# Mutations in a nanobody against a DsbD N-terminal domain protein

The target is a gammaproteobacterial protein containing the N-terminal domain of the thiol:disulfide interchange protein DsbD. The site spans a loop near its N-terminus, a short helix and several strands.

Target sequence: MFSNNVLASNQIVLGNEILDPKDAFKMTVTKIEDSLFLNWKIEKTYYLYQNSIKVINKDQSIAFDLIGDPIVHKDEFLGETVIFRNNLALKVSDQTEQNLKNYEVIFQGCAEKRFCYTPIKVKLSAL

Starting nanobody (VHH): EVQLQASGGGLVQAGGSLRLSCAASGSLFEFDVLAWYRQSPGKERELVAKSMGRATYYADSVKGRFTISNDAAKNTVDLQMNSLKPEDTAVYYCNAVEYYIVDGLFETEDVWGQGTQVTVSS

In silico complex, binder last:
């Protein structure tokens, strides 16, 4: 049962060493022609799960390509999985909408050997 | 938009305990960062406790006395406050962080609700 594991996994990490996801996974968005590019600069000792990444528009899954160096990694949270360190790019092709306000990007990452964030949802337009 | 509401405040004598609860109109567990802040009159709002996934932080002034916890079944984030001191008197607010891209840059916006008053008498 996942709730029982929450009590066992609830740990105190020292002071201000825990980065806000915004600082651990610095993301930028650019549009070049009809392609949307998302870029992550991933802080040292952090990583992103490949299979956690989703792009959604109006509640519909949107296809994308990942551009980066996948690494097979084993951690205590998901076991053997594929991750990215340092940097990762994401490309959405054939994006013809001028307005990105209904786009959301979801990703999940971890601090190496310390903890994993819950999935992070980022809205691509200001509200 | 998710709306937050803190509750559980009240008047308590020094050394006593209170448990605050933060409820939301939507799922709190879509947020990675949940926190409790407090504000005394004439002072800036200050962080008390923060939950980031399975990691927690506490302000030095409350370490060992306060515990933040998440309750998925109740859709709440709670703050258990023990060994209360008059200096803990404040309005307590819960907070969640929303993430956006604005002009190509990764930005945050805090979600706040109404607070709950905690008064600790000597």
């Amino acid at each position: 049962m996942f709730s029982n594991n929450v009590l066992a996994s609830n740990q105190i990490v020292l002071g201000n060493e825990i980065l806000d996801p915004k600082d651990a996974f610095k993301m930028t968005v650019t549009k070049i022609e009809d392609s949307l590019f998302l870029n992550w600069k991933i802080e040292k000792t952090y990583y992103l799960y490949q299979n956690s990444i989703k792009v959604i528009n109006k509640d519909q899954s949107i296809a994308f390509d990942l551009i980066g160096d996948p690494i097979v990694h084993k951690d205590e949270f998901l076991g053997e999985t594929v991750i990215f360190r340092n940097n990762l790019a994401l490309k959405v092709s054939d994006q013809t909408e001028q307005n990105l306000k209904n786009y959301e990007v979801i990703f999940q990452g971890c601090a190496e050997k310390r903890f994993c964030y819950t999935p992070i949802k980022v809205k691509l337009s200001a509200l | 938009e998710v709306q937050l509401q803190a509750s559980g405040g009240g008047l308590v004598q020094a050394g006593g305990s209170l448990r605050l609860s933060c409820a939301a109109s939507g799922s709190l567990f879509e947020f990675d960062v949940l926190a409790w802040y407090r504000q005394s009159p004439g002072k800036e709002r200050e962080l008390v406790a923060k939950s980031m996934g399975r990691a927690t932080y506490y302000a030095d002034s409350v370490k060992g006395r306060f515990t933040i916890s998440n309750d998925a079944a109740k859709n709440t984030v709670d703050l258990q406050m023990n060994s209360l001191k008059p200096e803990d008197t404040a309005v307590y607010y819960c907070n969640a962080v929303e993430y956006y891209i604005v002009d190509g840059l990764f930005e945050t916006e805090d979600v706040w609700g109404q607070g709950t008053q905690v008064t600790v008498s000597s």

Residues are numbered sequentially along each chain, not by an antibody scheme. All structures and effects on binding are a prediction model's plausible estimates, and none has been measured. Each trial mutates the incumbent, the best design so far.

## Trial 1: R54H, Y57I and Y99Q

The starting binder has no reliable placement on the target, so its Arg54 and Tyr57 in CDR2 and Tyr99 in CDR3 have no assignable contacts. Replacing them is computed to be unfavorable. The variant also lacks a reliable placement, leaving no contacts to explain the result.

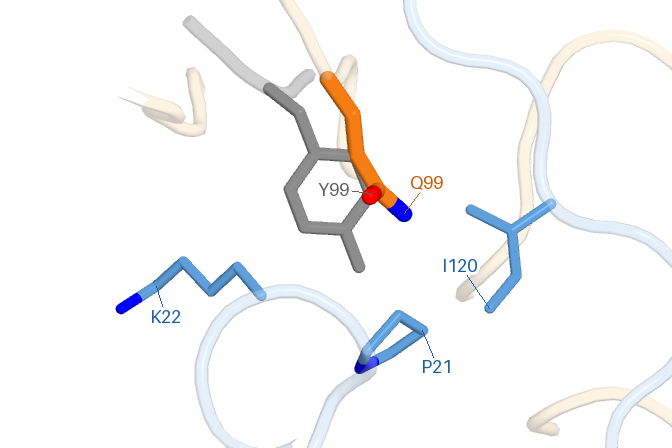
Y99Q near target Pro21, Lys22 and Ile120, with the old binder laid onto the new pose, the old side chain gray, the new one orange and target residues blue. Each close-up shows one of several predicted models, with close polar atoms joined by dashes; the discussion ignores those that don't recur across predictions.

## Trial 2: Y57K, I101V and L105R

Binder Tyr57 now changes with CDR3 residues Ile101 and Leu105, all without defined contacts. The combination is computed to be strongly favorable and becomes the incumbent.

Binder Lys57 lies against target Leu14 and hydrogen-bonds to the Ile18 backbone. Binder Val101 meets target Val29 and Leu124, while its backbone hydrogen-bonds to target Lys123 and Ser125. Binder Arg105 only grazes target Met27 and Thr28. Anchoring both CDRs may explain the gain, but no mutation can be credited alone.

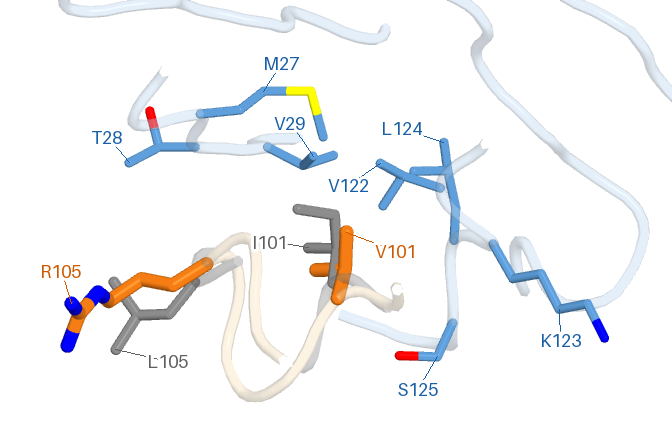
I101V and L105R with target Met27, Thr28, Val29, Lys123 and Leu124.

## Trial 3: F31Y and K57I

Binder Phe31 in CDR1 has no persistent contact, whereas Lys57 engages target Leu14 and Ile18. This pair of mutations is computed to be unfavorable. Binder Tyr31 remains unengaged, and Ile57 still touches target Leu14 but cannot donate a side-chain hydrogen bond to Ile18, a likely source of the cost.

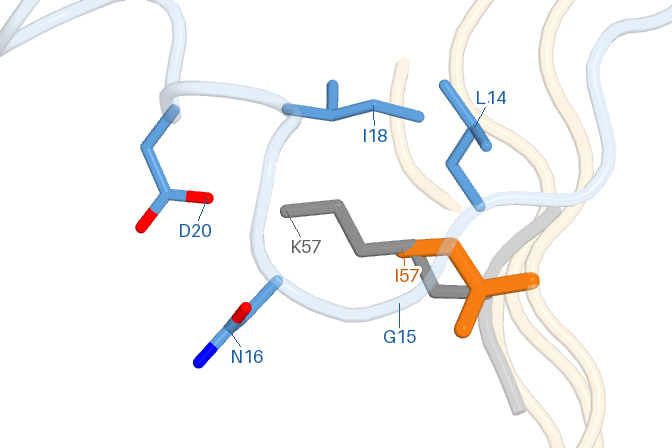
K57I beside target Leu14, Asn16, Ile18 and Asp20.

## Trial 4: Y99V

Binder Tyr99 rests on target Pro21, Ile120 and Val122 and pairs with the Lys123 backbone. Valine here is computed to be strongly unfavorable. The binder loses its defined placement, probably because a short, branched side chain cannot cover this hydrophobic patch as a ring does.

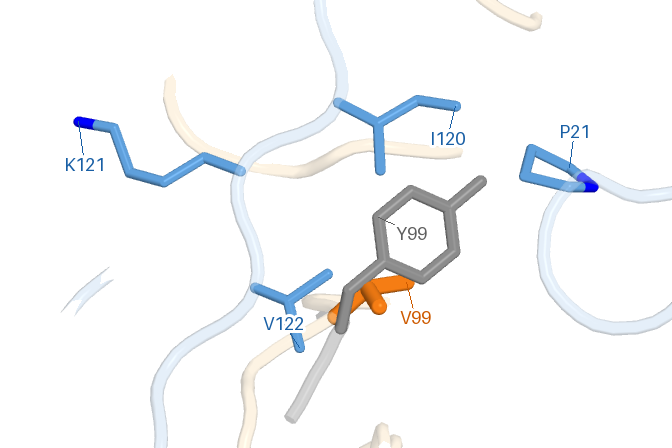
Y99V with target Pro21, Ile120 and Val122.

## Trial 5: F29Y and T108S

Binder Phe29 in CDR1 makes no lasting contact, and Thr108 in CDR3 lies against target Lys22. The computed effect is unfavorable. Binder Tyr29 stays unengaged and Ser108 retains the contact, but Lys57 loses target Leu14 and Ile18. That loss may matter, although the local contacts do not explain it.

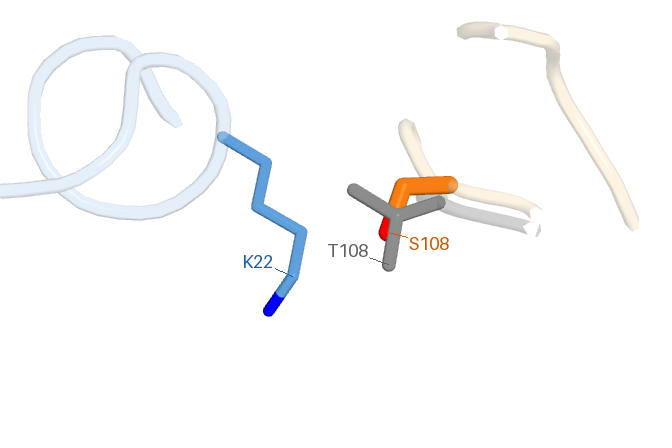
T108S next to target Lys22.

## Trial 6: E98D and T108K

In CDR3, Glu98 forms a salt bridge with target Lys123, and Thr108 touches target Lys22. Together the mutations are computed to be unfavorable.

The shorter Asp98 scarcely reaches target Lys123, while binder Lys108 keeps its contact and adds a salt bridge to target Asp20. Binder Asp32 gains a hydrogen bond to target Thr118, and binder Lys57 trades target Leu14 and Ile18 for Asn16. The new interactions apparently fail to repay the losses.

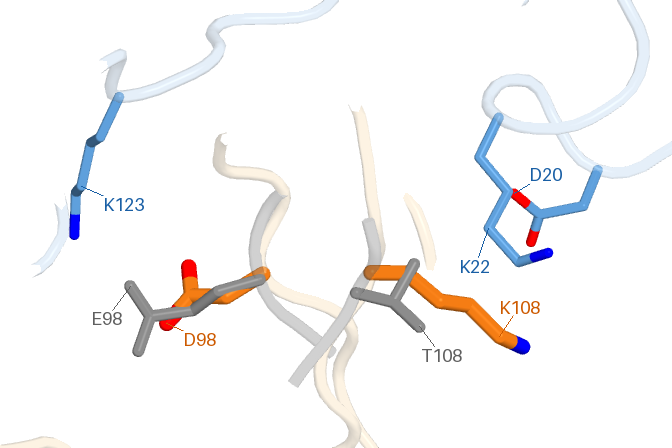
T108K and E98D with target Asp20, Lys22 and Lys123.

## Trial 7: Y58L

Binder Tyr58 in CDR2 sits against target Val13. Leucine is computed to be roughly neutral, so the incumbent stays. Binder Leu58 only brushes that valine, but Lys57 gains a salt bridge to target Asp20 and Tyr100 reaches target Ala126, perhaps compensating.

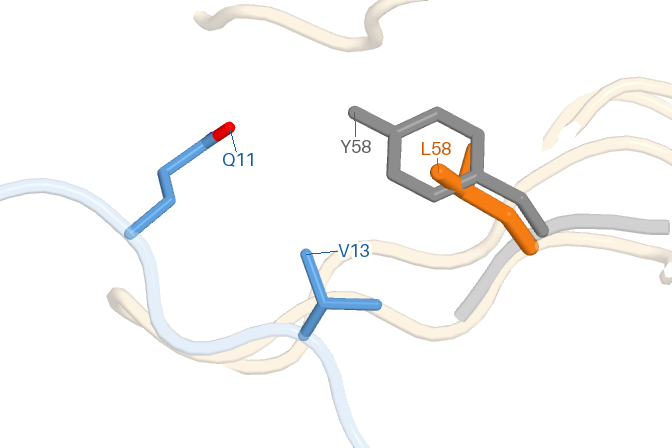
Y58L near target Gln11 and Val13.

## Trial 8: R54N, Y99R and E107D

Binder Arg54 pairs with the backbone of target Ile12, Tyr99 covers the hydrophobic patch, and Glu107 in CDR3 grazes target Lys22. Changing all three is computed to be strongly unfavorable. No dependable pose remains. A charge on the patch is a plausible cause, given the sensitivity of position 99 in trial 4, though the other mutations may contribute.

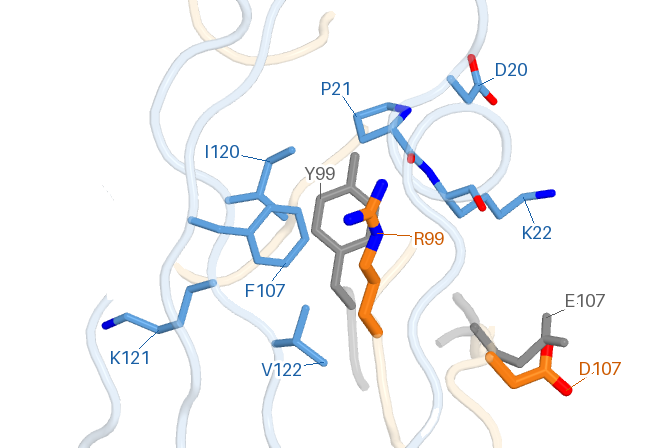
Y99R and E107D with target Pro21, Lys22, Ile120 and Val122.

## Trial 9: Y100L

Binder Tyr100 in CDR3 lies along target Lys123. The mutation is computed to be favorable and is carried forward. Binder Leu100 keeps that contact, while Lys57 gains a salt bridge to target Asp20 and Phe106 reaches target Ile120. The smaller side chain may let CDR3 settle more closely.

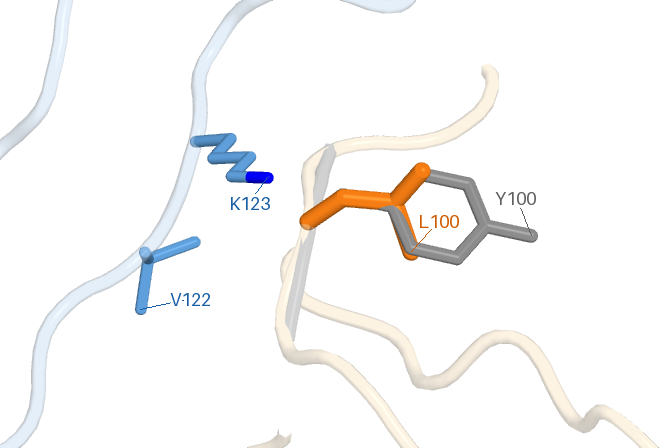
Y100L beside target Val122 and Lys123.

## Trial 10: K57Q, V101W and V102L

Binder Lys57 engages target Leu14, Ile18 and Asp20. In CDR3, Val101 fits against target Val29 and Leu124 and pairs with the Lys123 backbone, while binder Val102 has no regular partner. The set is computed to be strongly unfavorable, and the pose becomes uncertain. Tryptophan may be too bulky for this space, and glutamine cannot form a salt bridge, but the effects are not separated.

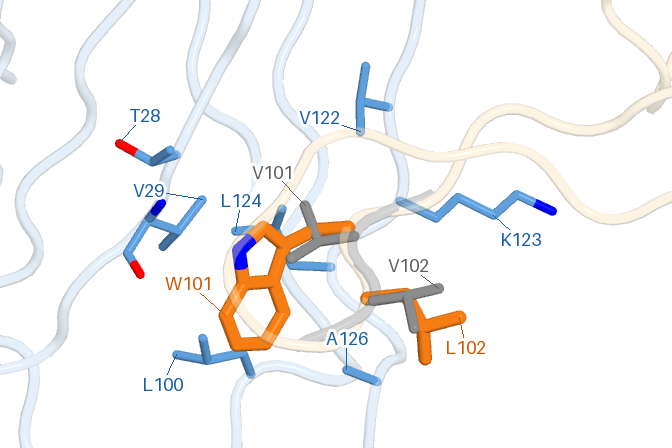
V101W and V102L near target Val29, Lys123 and Leu124.

## Trial 11: Y99W and E107D

Binder Tyr99 covers target Pro21, Ile120 and Val122, and binder Glu107 skims target Lys22. Computed to be favorable, this pair enters the incumbent.

Binder Trp99 retains target Pro21, Ile120 and the Lys123 backbone bond, but not Val122, and binder Asp107 remains peripheral. Elsewhere in the binder, Met52 gains target Pro21 and Tyr117, Leu100 gains target Ala126, and Lys57 loses its salt bridge. The larger ring may improve the surrounding packing, although Y99W is not tested alone.

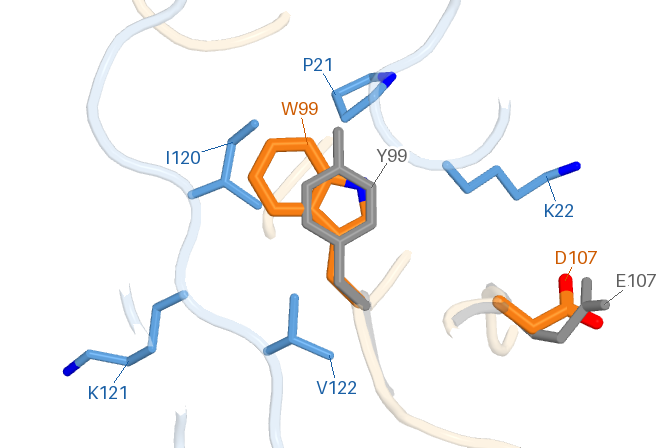
Y99W and E107D with target Pro21, Lys22, Ile120 and Val122.

## Trial 12: M52V

Binder Met52 in CDR2 spans target Pro21 and Tyr117. Shortening it to valine is computed to be unfavorable. Val52 holds no consistent contact, suggesting that methionine's length and flexibility are needed to reach these rings.

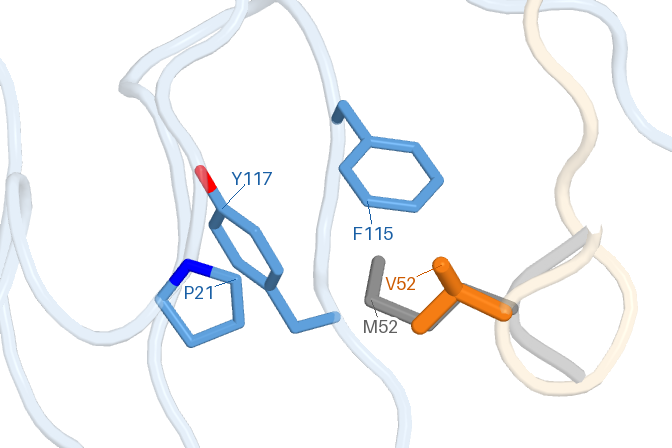
M52V near target Pro21, Phe115 and Tyr117.

## Trial 13: Y58M and L100Y

Binder Tyr58 touches target Val13, and binder Leu100 touches target Lys123 and Ala126. The result is computed to be unfavorable. Met58 only skims target Val13 and Asn16, Tyr100 exchanges target Ala126 for Ser125, and binder Glu98 loses its packing against target Lys123. Binder Lys57 and Trp99 gain target Asp20 and Val122, respectively, apparently without compensating. A preference for leucine at 100 would agree with trial 9.

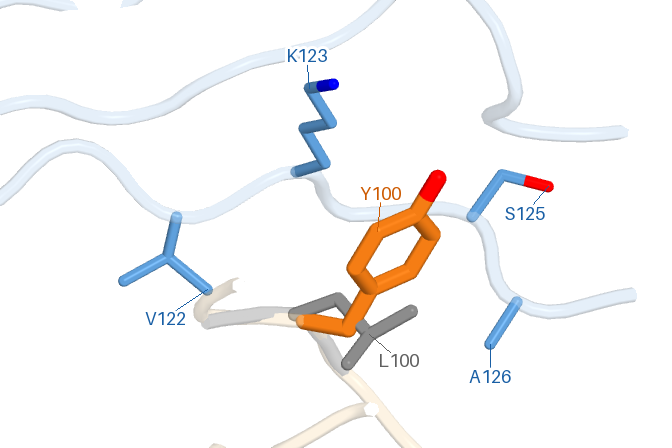
L100Y with target Lys123, Ser125 and Ala126.

## Trial 14: A55F, Y58S and W99Y

In CDR2, Ala55 sits against target Leu14 and Phe115, and Tyr58 against target Val13. Binder Trp99 covers target Pro21 and Ile120. These mutations are computed to be strongly unfavorable.

The pose moves: Phe55 adds target Ile12 and Thr118, Ser58 disengages, and Tyr99 regains target Val122. Binder Met52 loses its packing, and Thr56 loses a hydrogen bond to target Ile12. The bulky phenylalanine may displace CDR2, though the other mutations could share the cost.

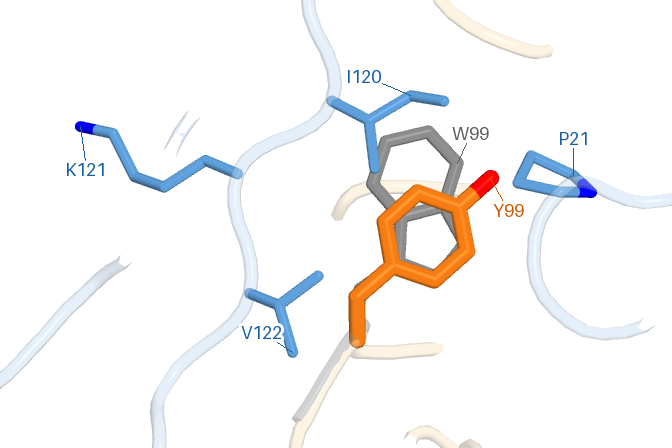
W99Y beside target Pro21, Ile120 and Val122.

## Trial 15: R54G, W99Y and F106W

Binder Arg54 pairs with the target Ile12 backbone, and Trp99 covers the hydrophobic patch. Phe106 in CDR3 nestles among target Pro21, Lys22, Met27, Phe107, Ile120 and Val122. The computed outcome is strongly unfavorable.

In an altered pose, Gly54 loses the backbone bond, Tyr99 trades target Pro21 for Val122, and Trp106 packs against target Phe25 instead of Met27. The binder gains bonds to target Thr118 and Asp20 but loses packing against Tyr117 and Ala126. A looser CDR2 or crowding at binder position 106 could be responsible.

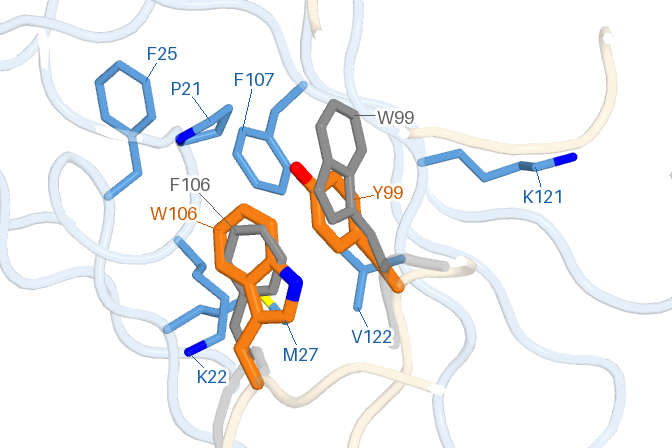
F106W and W99Y among target Pro21, Phe25, Met27, Phe107 and Val122.

## Trial 16: T56F

Binder Thr56 in CDR2 pairs with the backbone of target Ile12 and Leu14, and its hydroxyl also bonds to Ile12. Phenylalanine is computed to be about neutral and is not retained. Phe56 preserves the backbone pairing and touches target Gln11, while binder Arg54 reaches target Asn10. This packing may offset the missing hydroxyl.

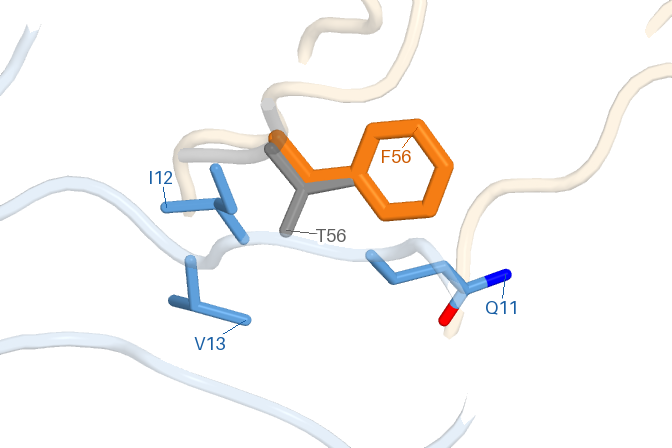
T56F with target Gln11, Ile12 and Val13.

## The final design

The best design is that of trial 11, carrying Y57K, Y99W, Y100L, I101V, L105R and E107D. Together these are computed to be strongly favorable relative to the start, and the interface is confidently predicted.

Final sequence: EVQLQASGGGLVQAGGSLRLSCAASGSLFEFDVLAWYRQSPGKERELVAKSMGRATKYADSVKGRFTISNDAAKNTVDLQMNSLKPEDTAVYYCNAVEWLVVDGRFDTEDVWGQGTQVTVSS

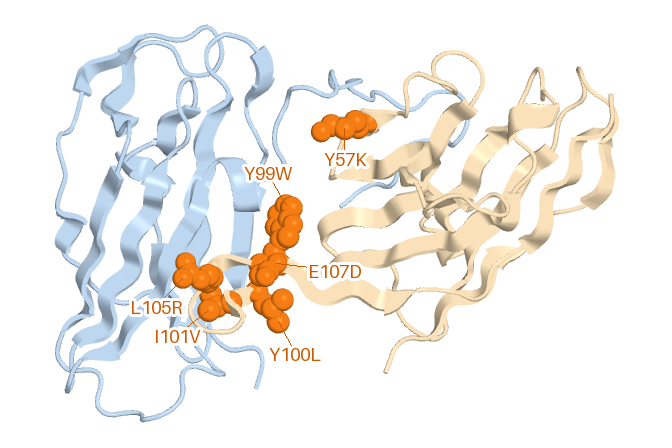
The final complex, with the target pale blue, the binder pale orange and side chains that differ from the start as orange spheres.

## What the target wants from a binder

The predictions favor a CDR3 that pairs with the target backbone at Met27, Val29 and Lys123 while covering the adjacent hydrophobic surface. The preferred binder has an aromatic ring at 99 (tryptophan in the best design), leucine at 100, a compact valine at 101 and phenylalanine at 106. Glutamate at 98 has the reach for a salt bridge to target Lys123.

In CDR2, they favor a long methionine at 52, a small residue at 55 and lysine at 57, with the backbone at 54 and 56 bonded to the target's N-terminal loop. Phenylalanine at 56 and leucine at 58 are tolerated.

The predictions argue most directly against valine at binder positions 52 and 99. Arginine at 99, glycine at 54, aspartate at 98, loss of Lys57 and added bulk at 55, 101 or 106 also look worth avoiding, although that evidence comes only from combined mutations.